# Fitting a nanobody to the strands and loops of GrlR

A β-strand surface poses a mixed chemical problem. Its exposed polar groups need hydrogen-bond partners to replace the water a binder displaces, while its nonpolar patches need a close fit. Here a 125-residue nanobody faces such a surface, with its bordering loops, on GrlR, a negative regulator of type III secretion from Roseovarius. All structures and binding effects below come from calculation, not experiment.

Target sequence: MSHKTDGTYTVQFKSAQDWGAGVITLKDLQLTGGDSGYIFTGSFREVGSRLAGTVKVEQHVAGYPSIFGHSVGQVFDLDLDGQFDGDVVLFNGHVRGQDHLEIQIQLSRAKPLAAE

Starting nanobody: QVQLVESGGGSVQAGGSLRLSCAASGNTDGIAVMGWFRQGPGKEREGVASILLAFDSTYYTDSVKGRFTISQDNAKNTIYLQMNSLKPEDTAMYFCAGGRGVAGPKFRPDEVDYWGRGTQVTVSS

Numbering runs sequentially along each chain, with no antibody scheme. Every replacement is in the nanobody, and each step is compared with the current lead, initially the starting design.

## Around the target's Gln12 and Trp19

Q: Binder Ile31 in CDR1 grazes target Gln12, and Ser57 in CDR2 rests against target Trp19. What do I31L and S57W do?

A: Predicted affinity falls sharply, and no reliable binding pose emerges. A tryptophan may be too bulky beside the target's own, though the leucine could also be responsible.

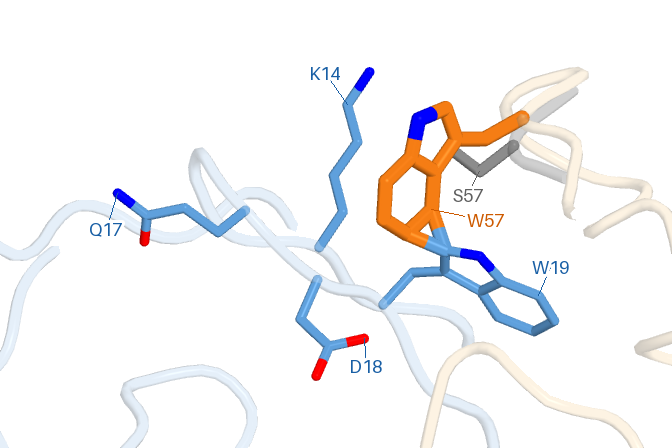
S57W near target Lys14, Asp18 and Trp19, with the old side chain gray, the new one orange and target residues blue. The close-ups each come from a single predicted structure, whose polar contacts are dashed; some don't hold up in repeat predictions, and the text doesn't count them.

Q: In CDR2, Ser50 brushes target Trp19, while Ala54 sits against target Gln12 and Gln106 and hydrogen-bonds to Gln12 through its backbone. CDR3's Val102 covers target Gly20 and Ala21, pairing backbones with the latter. How do S50P, A54P and V102R fare?

A: They are predicted to diminish binding greatly. The model cannot place this variant with confidence. Proline lacks a backbone NH and may distort CDR2, and arginine may crowd the valine's spot.

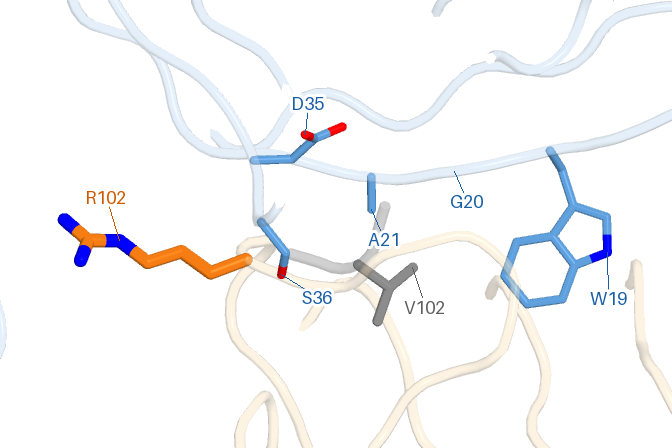
V102R, laid onto the earlier pose, near target Trp19, Gly20, Ala21 and Ser36.

Q: What if A54Q, at that same Gln12 contact, comes with R108S, replacing a CDR3 arginine that leans on and hydrogen-bonds to target Tyr64?

A: Expected affinity drops steeply. Gln54 only skims target Leu90 and Gln106, and Ser108 has no steady partner. Binder Leu53 also loses its bond to Gln12, and Val33 its contact with Trp19, suggesting that the whole nanobody shifts.

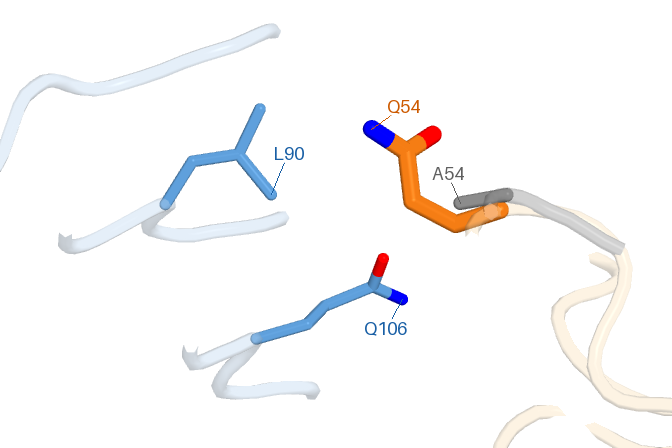
A54Q near target Leu90 and Gln106, with the old binder laid onto the new pose.

Q: Thr28 in CDR1 has no lasting contact with the target. Does T28I matter?

A: Predicted binding is essentially unchanged, so the lead stays. Isoleucine finds no partner either, and a greasier side chain presumably gains little with nothing to cover.

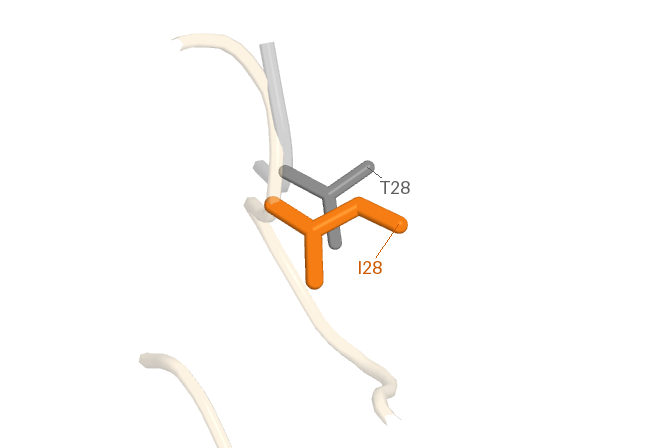
T28I, with no target residue close enough to draw.

Q: CDR2's Leu52 nestles against target Gln12 and Trp19, and Ser57 also meets Trp19. What follows from L52D with S57F?

A: Computed affinity plunges, leaving no dependable pose. Burying aspartate's charge where leucine sat is probably costly. This is also another setback involving an aromatic at 57, though again with a companion replacement.

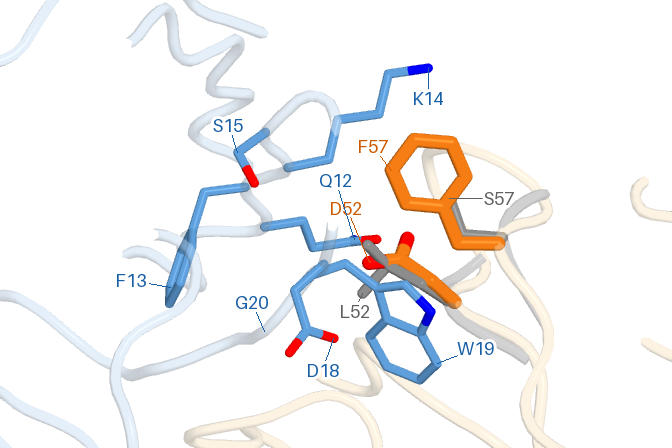
L52D and S57F, laid onto the earlier pose, near target Gln12, Lys14 and Trp19.

## The Gly22 strand and neighboring contacts

Q: Gly101 in CDR3 lightly touches target Ala21, Gly22 and Ser36. What does G101R bring?

A: It is predicted to boost binding and becomes the current lead. Arg101 lies against target Gly22, Val23 and Asp35. Binder Ala103 gains a backbone hydrogen bond to Ser36, while Val102 loses contact with Gly20. The long side chain likely fills vacant space, and its positive charge may suit Asp35.

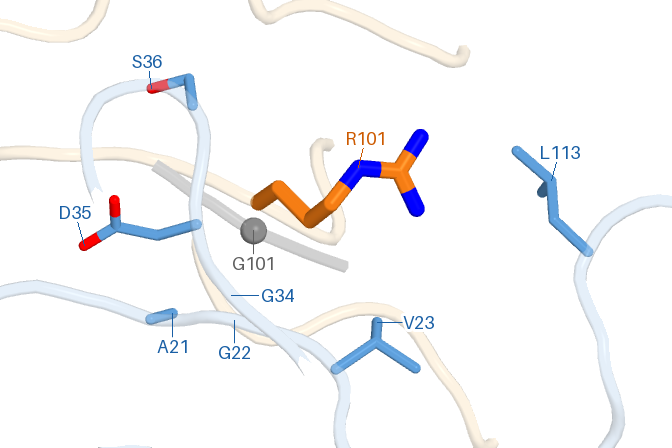
G101R among target Gly22, Val23, Asp35 and Ser36.

Q: Back in CDR2, Ile51 is just within reach of target Trp19, and Ala54 holds target Gln12 and Gln106. How about I51H and A54L?

A: Predicted affinity falls a long way. Both positions keep their contacts, and binder Gln1 even reaches target Glu116, so the contacts do not explain the loss. Histidine might disturb the nanobody's own packing.

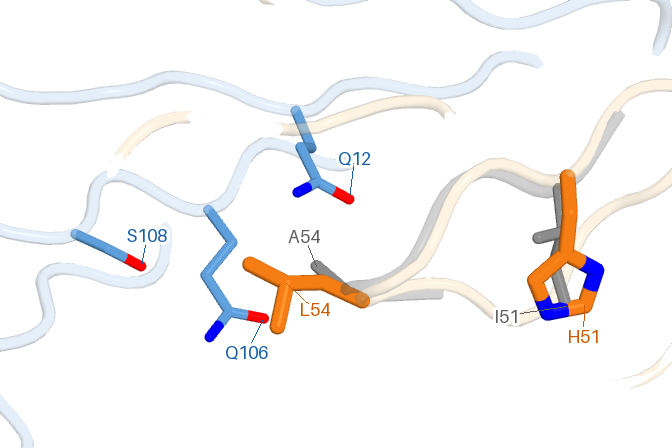
A54L and I51H, with target Gln12, Gln106 and Ser108.

Q: In CDR1, Gly30 skims target Thr10 and Ala110, and Ala32 rests on target Gln12. CDR3's Arg100 touches target Leu113 and hydrogen-bonds to the target's Lys111 backbone. What comes of G30I, A32N and R100I?

A: Predicted affinity rises, and all three carry forward. Asn32 hydrogen-bonds to target Thr10, Gln12 and the Gly22 backbone, and sits against Ala21. Both isoleucines make only glancing contacts, while binder Arg101 trades Gly22 for Ser36. An amide that both donates and accepts hydrogen bonds seems well suited to this polar patch, but its share of the gain is not isolated.

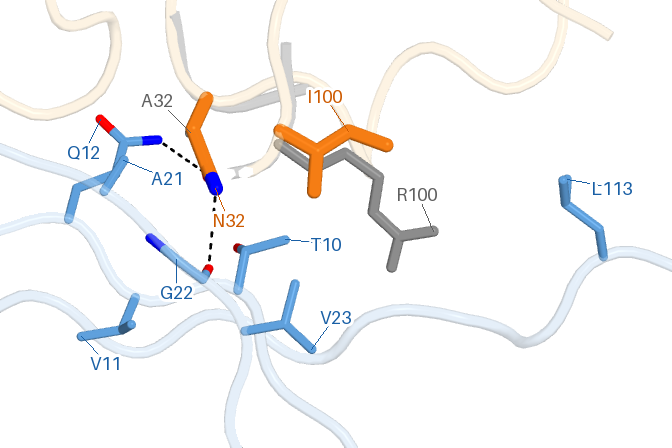
A32N and R100I near target Thr10, Gln12, Gly22 and Val23.

Q: CDR2's Leu53 makes a backbone hydrogen bond to target Gln12, and CDR3's Glu111 bonds to target Ser36. What is the effect of L53G with E111F?

A: The pair is predicted to diminish binding severely. Both bonds disappear. Phe111 settles against target Ser36 and Tyr64, while binder Arg108 stops packing against Tyr64. Binder Gly104 gains a backbone bond with target Trp19, apparently too little to compensate. Glycine may also loosen CDR2.

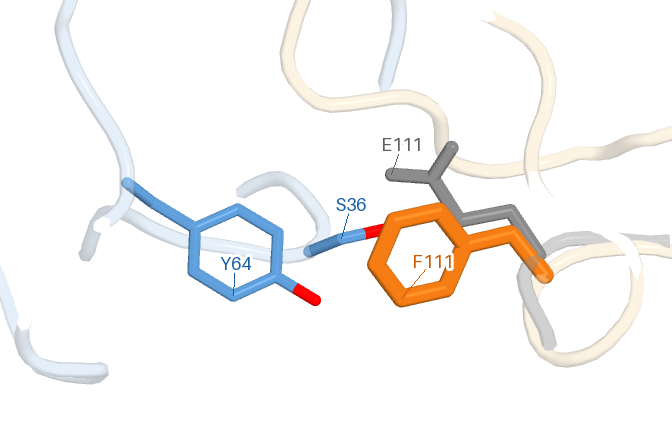
E111F beside target Ser36 and Tyr64.

## The flanks of the site and the Asp18 loop

Q: Binder Ile30 brushes target Thr10, Ala110, Lys111 and Leu113. CDR2's Phe55 spreads across target Gln12 to Lys14 and Gln104 to Gln106. Where do I30T and F55N lead?

A: To a large fall in predicted affinity. Thr30 just reaches Thr10, and Asn55 only grazes Lys14. Binder Asn32 and Ala54 each lose an interaction with Gln12. A small polar side chain at 55 probably cannot cover the strands as the ring does, though Thr30 may contribute.

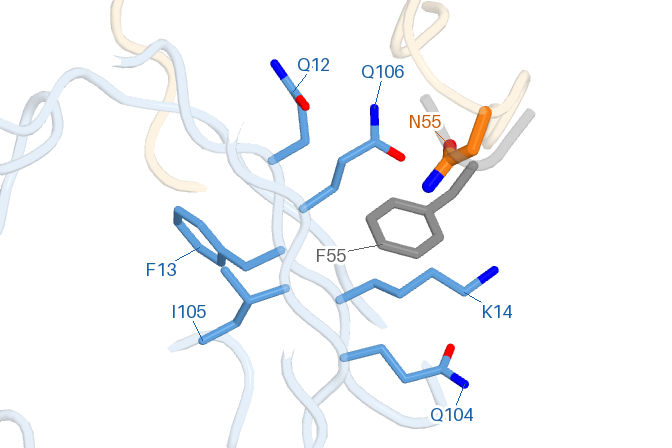
F55N over target Gln12, Phe13, Lys14 and Gln104 to Gln106.

Q: Ile30 still has just those light contacts, and CDR3's Pro105 sits on target Asp18 and Trp19. What happens with I30F and P105S?

A: Together they are predicted to boost binding, giving a new lead. Phe30 fits against target Thr8, Val23 and Ala110 through Leu113. Ser105 hydrogen-bonds to Asp18 through both side chain and backbone, and it and binder Gly104 pair with the Trp19 backbone. Serine supplies an NH and a hydroxyl that proline lacks, so either polar pairing or the ring's coverage could explain the gain.

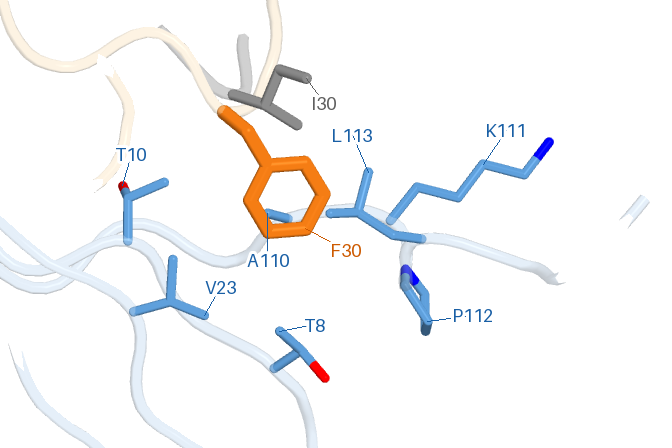
I30F among target Thr8, Val23 and Ala110 to Leu113.

Q: CDR3's Asp110 makes marginal contact with target Tyr64. Does D110S change anything?

A: Expected affinity holds level, and the lead is kept. Serine touches Tyr64 just as faintly, so the charge here seems unimportant.

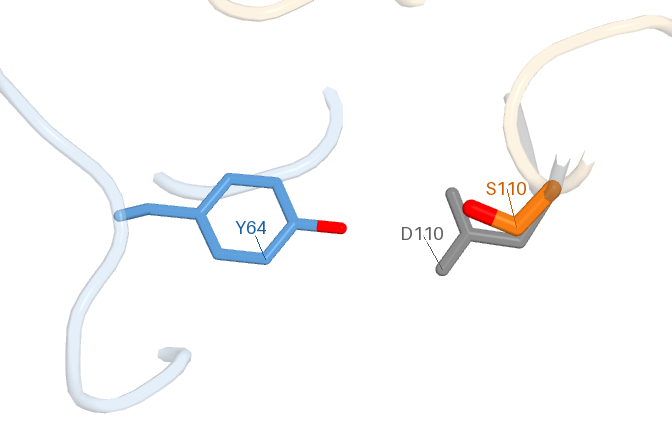
D110S near target Tyr64.

Q: Binder Gly104 shares a backbone hydrogen bond with target Trp19. What about G104S?

A: Predicted binding hardly moves, and glycine stays. Ser104 loses that bond and only brushes target Asp18, Trp19, Gly20 and Pro65, while binder Phe30 slips off target Val23. Neither lost contact appears essential.

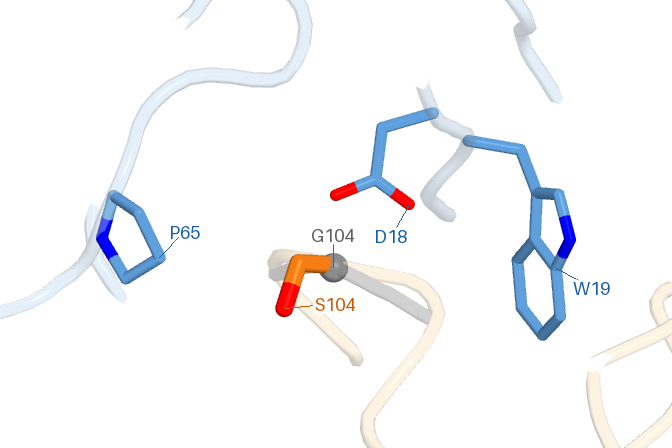
G104S beside target Asp18, Trp19 and Pro65.

Q: Binder Leu52 lies against target Gln12 and Trp19, and Ser105 hydrogen-bonds to target Asp18 and Trp19. How do L52E and S105M compare?

A: Predicted affinity falls. Met105 keeps the backbone bonds but gives up the side-chain bond to Asp18. Glu52 retains leucine's partners, yet binder Asn32, Ser50 and Leu53 lose interactions with Gln12 or Trp19. The missing hydroxyl or, as with Asp52, a buried charge may be the cost.

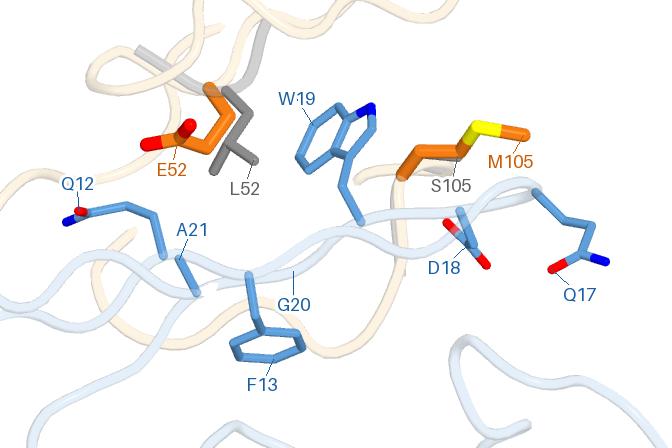
S105M and L52E around target Gln12, Asp18 and Trp19.

Q: Binder Phe30 covers target Thr8, Val23 and Ala110 through Leu113, and Gly104 bonds to target Trp19. What if F30G accompanies G104S?

A: Computed affinity stays about the same, as does the lead. Gly30 merely skims target Thr10, and Ser104 again makes light contacts. Since G104S alone is neutral, the ring seems dispensable despite its broad footprint. That points indirectly to P105S as the source of their shared gain.

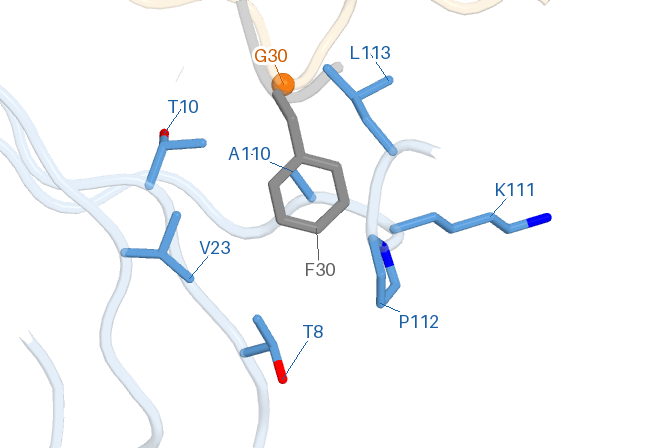
F30G near target Thr8, Val23 and Ala110 to Leu113.

Q: Binder Phe55 now spans target Gln12, Lys14 and Gln104 to Gln106. What does F55L do?

A: No clear change in binding is predicted, so phenylalanine stays. Leu55 rests on target Gln12, Phe13 and Lys14 and adds a backbone bond to Gln12. Binder Leu53 loses its bond to Gln12, Asn32 gains a backbone bond there, and Asp29 reaches target Lys111. Nonpolar bulk at 55 seems sufficient without a ring.

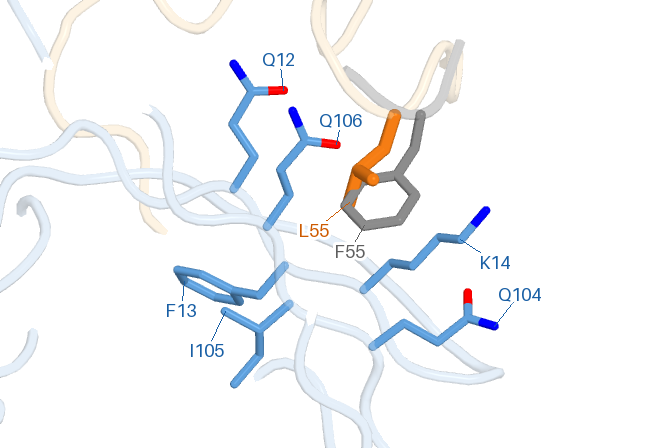
F55L over target Gln12, Phe13, Lys14 and Gln104 to Gln106.

## The whole interface

The best design carries G30F, A32N, R100I, G101R and P105S. Its predicted affinity is far above the start's, and its interface is modelled with confidence.

Final nanobody: QVQLVESGGGSVQAGGSLRLSCAASGNTDFINVMGWFRQGPGKEREGVASILLAFDSTYYTDSVKGRFTISQDNAKNTIYLQMNSLKPEDTAMYFCAGGIRVAGSKFRPDEVDYWGRGTQVTVSS

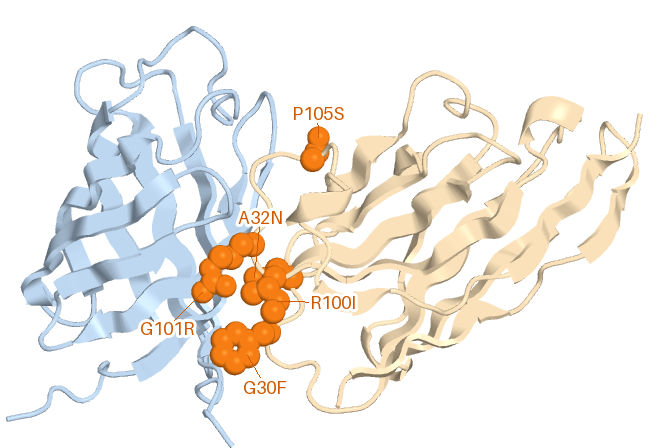
The final complex, with the target pale blue, the binder pale orange and side chains that differ from the start as orange spheres.

The predictions favor a binder centered on target Gln12 and Trp19, with nonpolar side chains at binder positions 52 and 55, small ones at 54 and 57, and a hydrogen-bonding amide at 32. In CDR3, they favor arginine at 101 beside target Val23 and Asp35, Val102 pairing with target Ala21, and serine at 105 for target Asp18 and Trp19. Binder Arg108 and Glu111 look worth keeping for target Tyr64 and Ser36. Positions 28, 30, 104 and 110 tolerate the alternatives tried.

The predictions disfavor acids at 52, aromatics at 57, glycine at 53, larger residues at 54, asparagine at 55 and prolines in CDR2. Each was tried only alongside other replacements, so these warnings are tentative. Of the gains, only Arg101's is shown on its own.